# Tuning a minibinder against a bacterial HEAT repeat-containing protein

The target is a bacterial HEAT repeat-containing protein.

Target sequence: MNPQLIYEEPKPITEKEVFEAIEKNDVERLLMIPIELGFHHDNWRFIQDISVRLSEHSDPSVRANSLFGIEYAARFKGRIEKNIVKPVLLRALADEVPQVSHRAEETIEAINHLMNWNIGGAASQKAREKKKLETLQKDNDSK

Starting minibinder: SEEEVQRIVDKILSQESKEELRKRLAKLDPSVAKMSDEEVAEFLKELVNETLKNGMKMSALEGINIEVLVFFFKKKQ

Backbone model:
């Protein structure tokens, strides 16, 4: 263990602290809230609902990190509402900022596995694989 | 088990390029820039083992990537 490093797991956060961070638009706190809630908060609906709210934030890092909250509600509490989270995940998948869309891909894969769902479907994955193949073929043809 | 720890380390190593991974780890320990690939893998293994030592469950590590893992560690003053 590097003696310069101290292990410090994210601490439990109260609901009051969550709403205060939102009210102040404290981006540094908002980045960690989905993770802190996912690991420590008992109420899966609160975790989900705060994460959904943060998924609409103007900061792309906040939007991307919010998806950890949705994943952790599913992973650690075993419950999320498909009708609530599916639109959020699909919107994030289409986000113009790659940090968000890549996080969404990983989150969708995890949730489909955990919940036995098929969000995004084979058509979306097939279209992405087709674009990757076309890019590789174009590179080869031009050489 | 050691096999499960190695699987988690391998997953983290596969998530990003070696260059990006080193960049993120260098925020915790600048000497990572001079480490071999084998030394970086050992450093990650130490971090994963430290989380387990402090009570993190193996199932929780299944959902962690490098961005979340580094949040669990701070530099000493």
């Amino acid at each position: 263990m590097n003696p310069q490093l101290i292990y410090e797991e994210p601490k439990p956060i109260t609901e009051k602290e969550v709403f205060e961070a939102i009210e102040k638009n404290d981006v540094e706190r908002l980045l960690m809230i989905p993770i802190e809630l996912g690991f420590h908060h008992d109420n899966w609906r609160f975790i989900q609902d705060i994460s959904v709210r943060l998924s609409e934030h103007s900061d792309p890092s906040v939007r991307a990190n919010s998806l950890f909250g949705i994943e952790y509600a599913a992973r650690f509490k075993g419950r999320i509402e498909k009708n609530i989270v599916k639109p959020v995940l699909l919107r994030a998948l289409a986000d113009e900022v790659p940090q968000v869309s890549h996080r969404a891909e990983e989150t969708i894969e995890a949730i489909n596995h955990l919940m036995n769902w098929n969000i995004g479907g084979a058509a979306s994955q097939k279209a992405r694989e087709k674009k990757k193949l076309e890019t590789l073929q174009k590179d080869n043809d031009s050489k | 088990s050691e096999e499960e720890v190695q699987r988690i380390v391998d997953k983290i190593l596969s998530q990003e390029s070696k260059e990006e991974l080193r960049k993120r780890l260098a925020k915790l320990d600048p000497s990572v820039a001079k480490m071999s690939d084998e030394e970086v893998a050992e450093f990650l293994k130490e971090l994963v083992n430290e989380t387990l030592k402090n009570g993190m469950k193996m199932s929780a590590l299944e959902g962690i990537n490098i961005e979340v893992l580094v949040f669990f560690f701070k530099k000493k003053q």

All structures and binding outcomes here are computed predictions, with no experiment behind them.

## G63H + F71K

Is the G63H + F71K mutant a stronger binder than the starting design, our first baseline?

Prediction: No, it binds about as well. In helix 6, F71 rests against target M32 and I35, while lysine keeps only M32. In helix 5, G63 grazes target E71 and R75, and histidine grazes only R75.

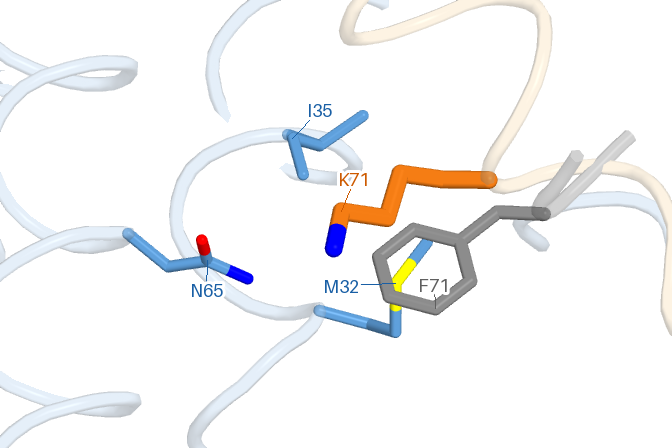
F71K near target M32, I35 and N65, with the old side chain gray, the new one orange and target residues blue. Here and below, any dashes link polar atoms that lie close in one sampled model; the description keeps to bonds found in a majority of the models.

## K74V

What's the binding verdict on K74V?

Prediction: Indifferent, with no real change. Both residues in this binder strand touch target E8 and form a backbone hydrogen bond with target I6. That bond needs no particular side chain, which may explain the tolerance.

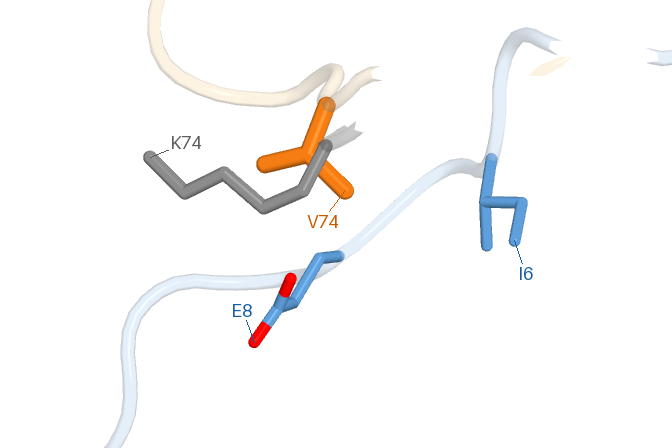
K74V beside target I6 and E8.

## G63W

Does G63W make the binder hold the target better?

Prediction: No, binding stays about the same. Tryptophan lies against target R75, which glycine only brushes, but the added contact brings no evident benefit.

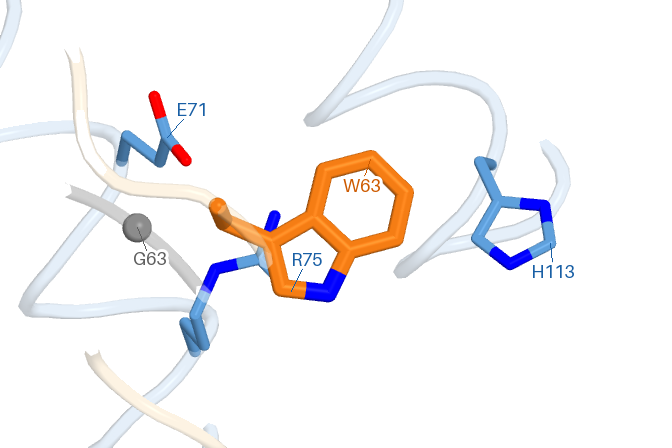
G63W with target E71, R75 and H113.

## G63L + K76F

True or false: G63L + K76F would outperform the baseline.

Prediction: False, it would underperform. Near the binder's end, K76 pairs its backbone with target Q4 and leans on Q4 and I6. The mutant has no reliable docked position, so neither new side chain's contacts can be read, and neither can be blamed alone.

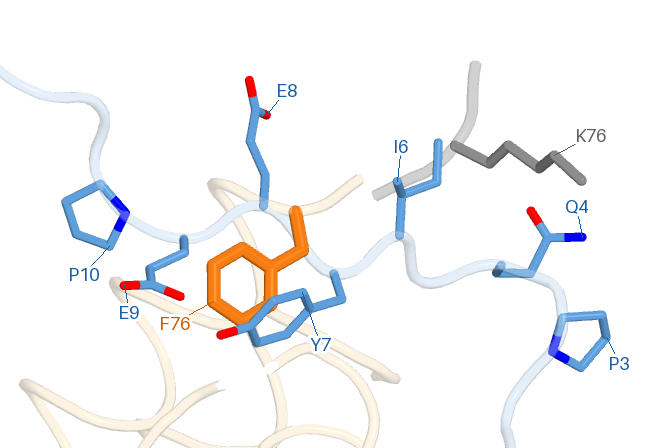
K76F laid onto the earlier design's pose, near target P3, Q4 and I6 through P10.

## E46Q

Is the E46Q mutant a stronger binder?

Prediction: No, it binds about as well. E46, in helix 4, skims target M1 and N2, and glutamine skims only M1. Charge seems unimportant at this fringe.

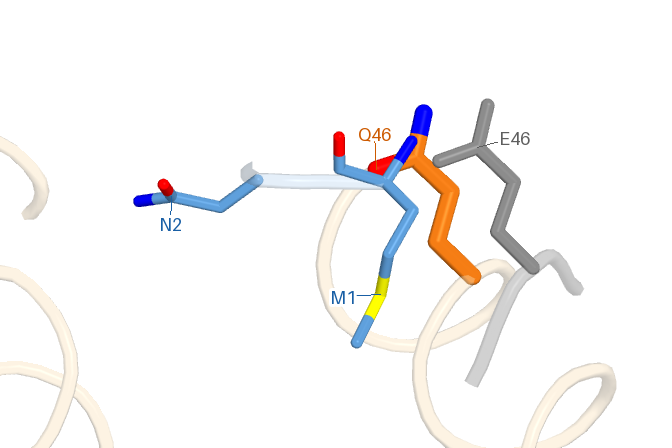
E46Q near target M1 and N2.

## E62L

How does E62L fare in binding?

Prediction: It makes no real difference. The helix 5 glutamate hardly reaches target R75, and leucine makes no lasting contact, so there is apparently little to lose.

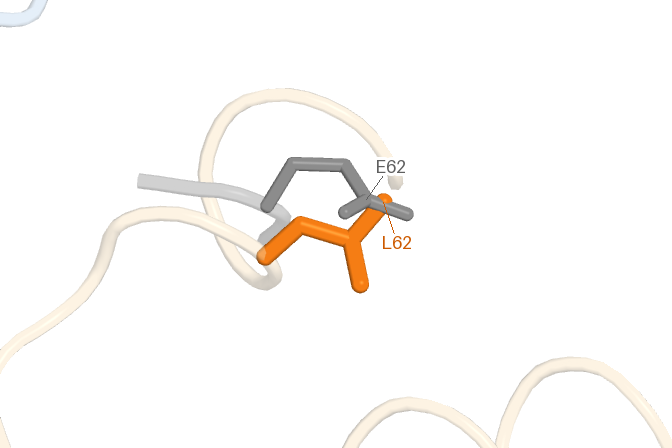
E62L, with the old binder laid onto the new pose and no target residue close enough to draw.

## I64T

Does I64T improve binding?

Prediction: No, binding stays about the same. At this loop position, neither isoleucine nor the smaller, polar threonine touches the target consistently.

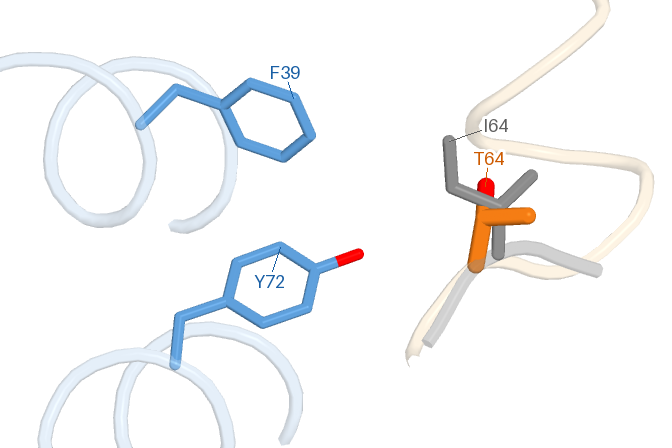
I64T with target F39 and Y72.

## K75M + K76E

True or false: K75M + K76E would bind better than the baseline.

Prediction: False, the two would tie. Methionine settles against target P3, Q4 and L5, where K75 only brushes the last two. E76 preserves the lysine's contacts despite its opposite charge.

Elsewhere, binder K74 gains a salt bridge to target E8, while binder D29 and F73 lose a hydrogen bond to target N2 and contact with target M1, respectively. Gains and losses may cancel.

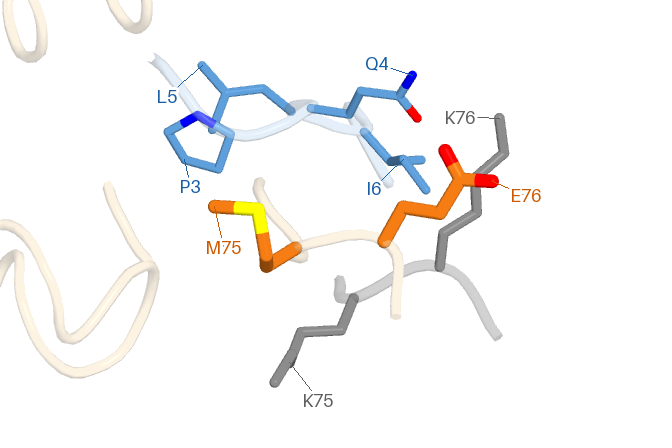
K75M + K76E along target P3, Q4, L5 and I6.

## K76Y

Is the K76Y mutant a stronger binder?

Prediction: No, it is weaker. The baseline's contacts with target Q4 and I6 give way to an uncertain placement of the binder. Both mutants with a ring at 76 fare poorly, whereas glutamate is tolerated, suggesting that this end of the strand pairing suits a flexible, polar side chain.

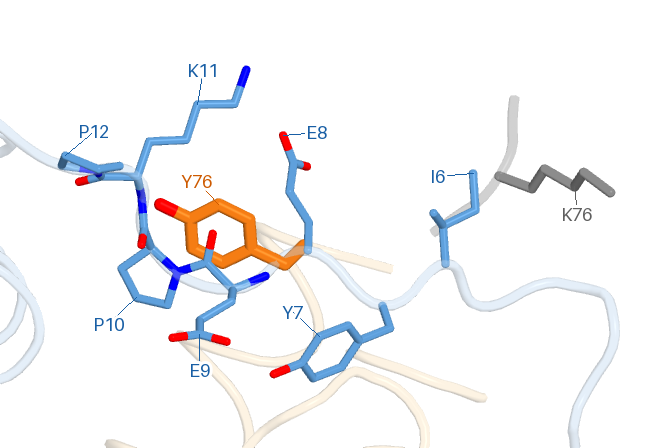
K76Y laid onto the earlier design's pose, near target I6 through P12.

## F71K

What's the verdict on F71K alone?

Prediction: Favorable, with stronger binding, so this becomes the baseline. Lysine again keeps target M32 and gives up I35. Now, however, binder K11 forms a salt bridge with target E106, and the backbone of binder G63 hydrogen-bonds to target R103.

Replacing the ring may let the binder settle differently. Since the same change only ties when paired with G63H, histidine probably cancels the benefit.

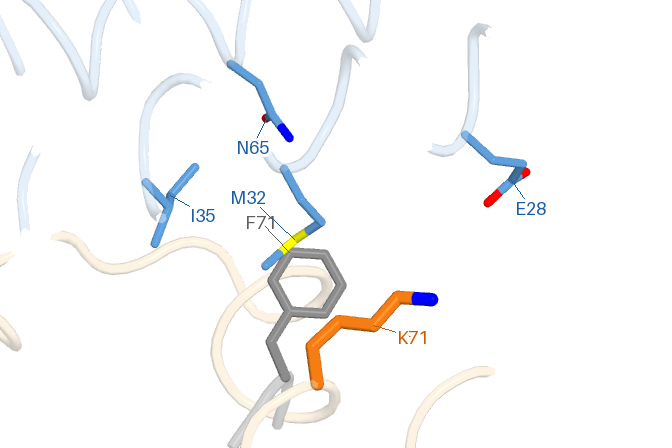
F71K with target E28, M32, I35 and N65.

## S59E + E67Q

Does S59E + E67Q make the binder hold the target better?

Prediction: Yes, binding goes up, and both changes carry forward. In helix 5, E59 keeps the serine's contact with target R75 but loses its backbone hydrogen bond. In helix 6, Q67 hydrogen-bonds to target S61, whereas E67 only skims target N65 and Q99.

An acid suits a neighboring arginine, and an amide can both donate and accept hydrogen bonds, so either change could be responsible.

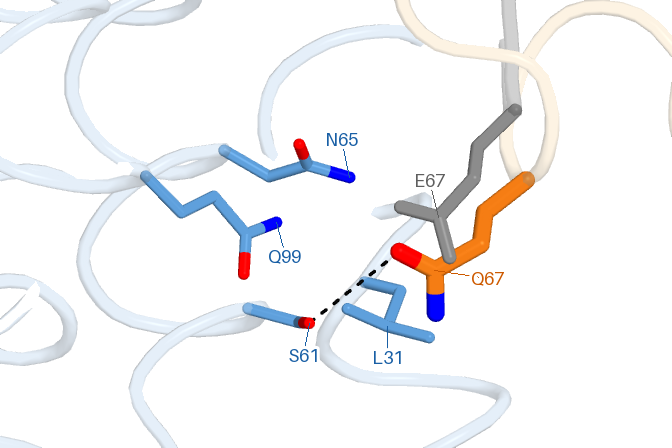
E67Q among target L31, S61, N65 and Q99.

## A60I

True or false: A60I would outperform the baseline.

Prediction: False, they would tie, and alanine stays. In helix 5, A60 touches target F39 and F76, with a backbone hydrogen bond to target Y72. Isoleucine retains only F76, so extra bulk buys no extra contact here.

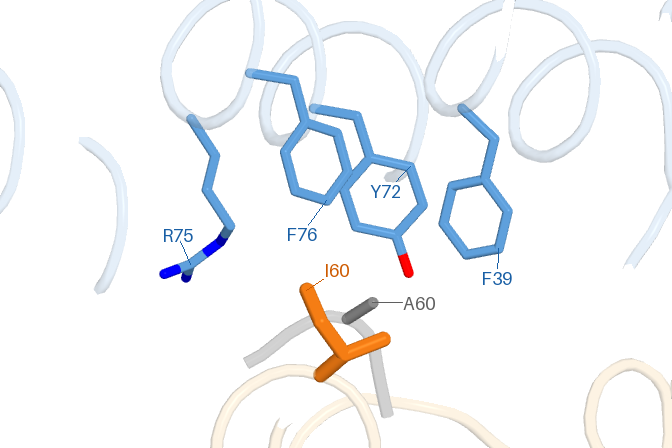
A60I facing target F39, Y72, R75 and F76.

## Q67Y

Is the Q67Y mutant a stronger binder?

Prediction: No, it is weaker. The hydrogen bond to target S61 disappears, tyrosine finds no steady partner, and binder D29 slips off target N2. The ring may be too large and rigid to stand in for the amide.

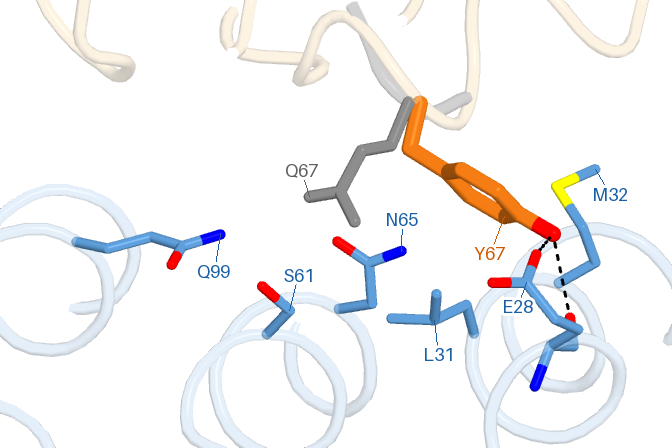
Q67Y with target L31, M32, S61, N65 and Q99.

## I64F

What's the binding verdict on I64F?

Prediction: Favorable, with stronger binding, making this the baseline. Isoleucine grazes target F68 and R103, while phenylalanine grazes target F39, F68 and Y72. Binder F72 gains contact with target E9, although binder D29 loses its contact with target N2 and binder A60 its hydrogen bond to target Y72.

A ring plausibly suits these aromatic neighbors, but such light contacts do not fully explain the gain.

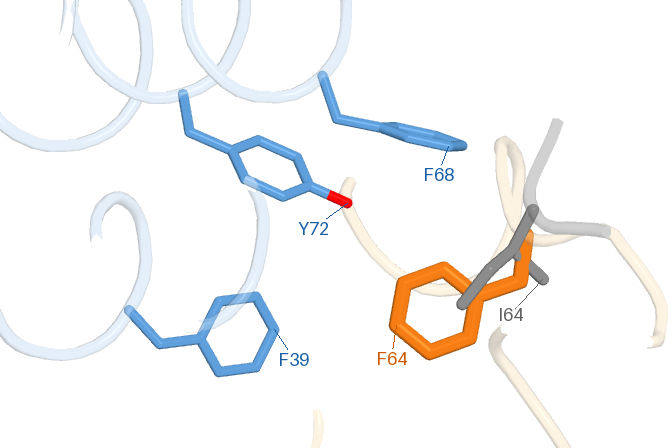
I64F near target F39, F68 and Y72.

## K57R

Does K57R improve binding?

Prediction: No, binding stays about the same. Both long, positive side chains reach from the loop to target F76. A new hydrogen bond between binder N65 and target N65, and a salt bridge from binder K74 to target E8, make no evident difference.

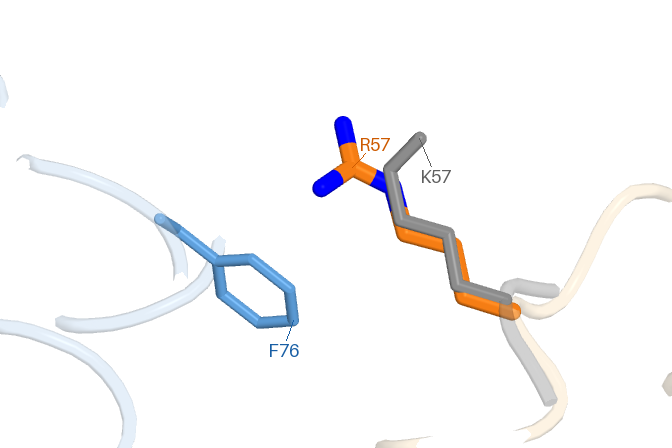
K57R beside target F76.

## Q15E + A60I

True or false: Q15E + A60I would bind better than the baseline.

Prediction: True, it would, and both changes are kept. I60 holds the alanine's contacts with target F39, Y72 and F76 and adds R75, which binder E59 stops leaning on. Binder R24 gains a salt bridge to target E28, and the two N65 residues share a hydrogen bond. In helix 1, Q15 only brushes target E106, and E15 puts a like charge close to it, normally a drawback.

Isoleucine may fit better now that binder F64 is present, but neither change is tested alone on this baseline, so the credit cannot be assigned.

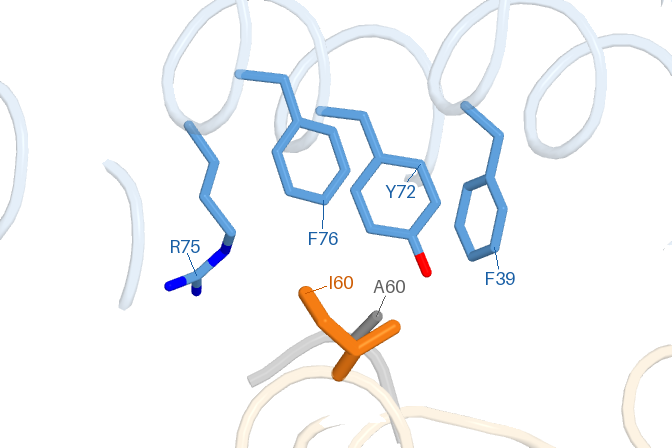
A60I against target F39, Y72, R75 and F76.

## Q67E + F72M

Is the Q67E + F72M mutant a stronger binder?

Prediction: No, it is weaker. Glutamate loses the hydrogen bond to target S61 and only skims the surface. In helix 6, methionine keeps the phenylalanine's contacts with target Y7, E9, P10 and F39 and its backbone bond to E8, but misses I35.

The salt bridge from binder R24 also goes, as do contacts from binder I60 to target F39 and binder V68 to target M32. Either change could be loosening the fit.

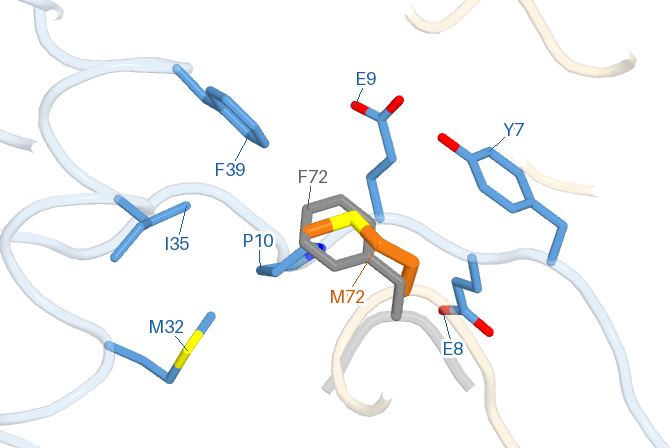
F72M among target Y7 through P10, M32, I35 and F39.

## G63A

How does G63A fare in binding?

Prediction: Unfavorably, with weaker binding. The backbone hydrogen bond to target R103 survives, so the contacts do not explain the drop. Tryptophan is tolerated here in the starting design, which lacks that bond, so glycine's small size or flexibility may matter only once the binder sits this way.

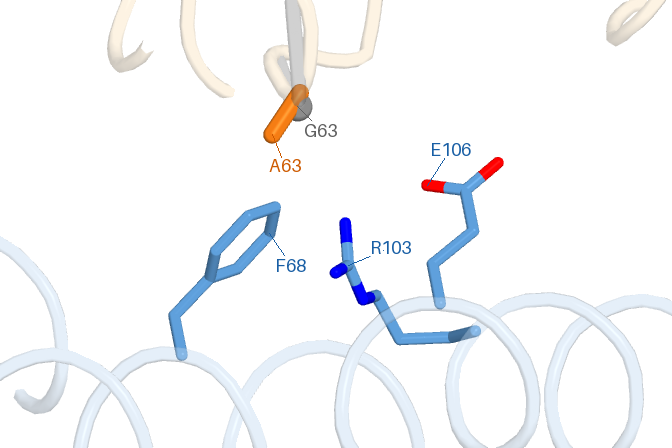
G63A near target F68, R103 and E106.

## L47R + F72E

Does L47R + F72E make the binder hold the target better?

Prediction: No, it binds far worse, and no dependable complex emerges. L47, in helix 4, only grazes target L5, while F72 nestles among target Y7, P10, I35 and F39. A charge in that greasy site, near target E8 and E9, is a plausible cause, but the arginine could also disturb the binder's fold.

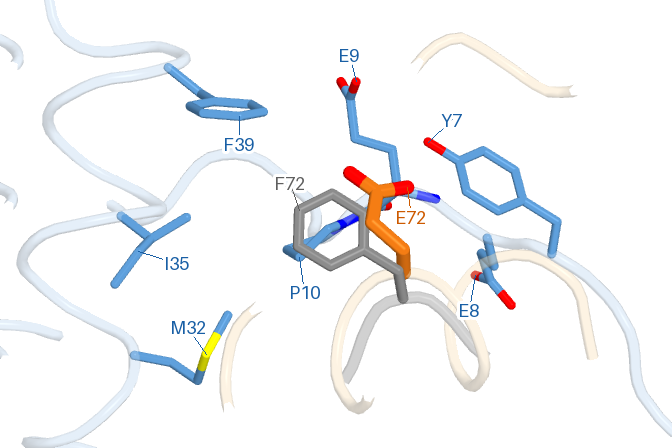
F72E laid onto the earlier design's pose, among target Y7 through P10, M32, I35 and F39.

## What this target wants from a binder

The best design carries Q15E + S59E + A60I + I64F + E67Q + F71K. Its interface is modelled with confidence, and it is predicted to bind far better than the start.

Final sequence: SEEEVQRIVDKILSEESKEELRKRLAKLDPSVAKMSDEEVAEFLKELVNETLKNGMKMEILEGFNIQVLVKFFKKKQ

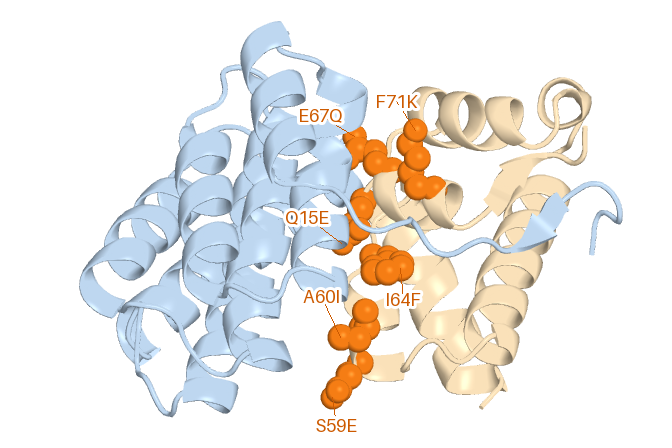
The whole final complex, with the target pale blue, the binder pale orange and side chains that differ from the start as orange spheres.

The predictions favor pairing with the target's N-terminal stretch, through backbone bonds from binder F72, K74 and K76 to target E8, I6 and Q4. Binder L28 and F43 cover target L5, and binder T51, N54 and F73 cover target Y7.

They also favor nonpolar side chains over the target's helices: binder F72 at target I35 and F39, V68 at target M32 and I35, and M56, I60 and the lightly touching F64 around the aromatic patch that includes target F39. At binder position 71, lysine is preferred to phenylalanine.

Polar partners complete the modelled interface. Binder Q67 hydrogen-bonds to target S61 and the G63 backbone to target R103, while binder K11, R24 and E59 form salt bridges with target E106, E28 and R75. Binder positions 46, 57, 62 and 74 tolerate the changes tried.

The predictions argue against a ring at binder position 76, tyrosine at 67, and even alanine at 63 in this fit. Replacing F72 also looks risky, especially with a charge, though it is only tested alongside other changes.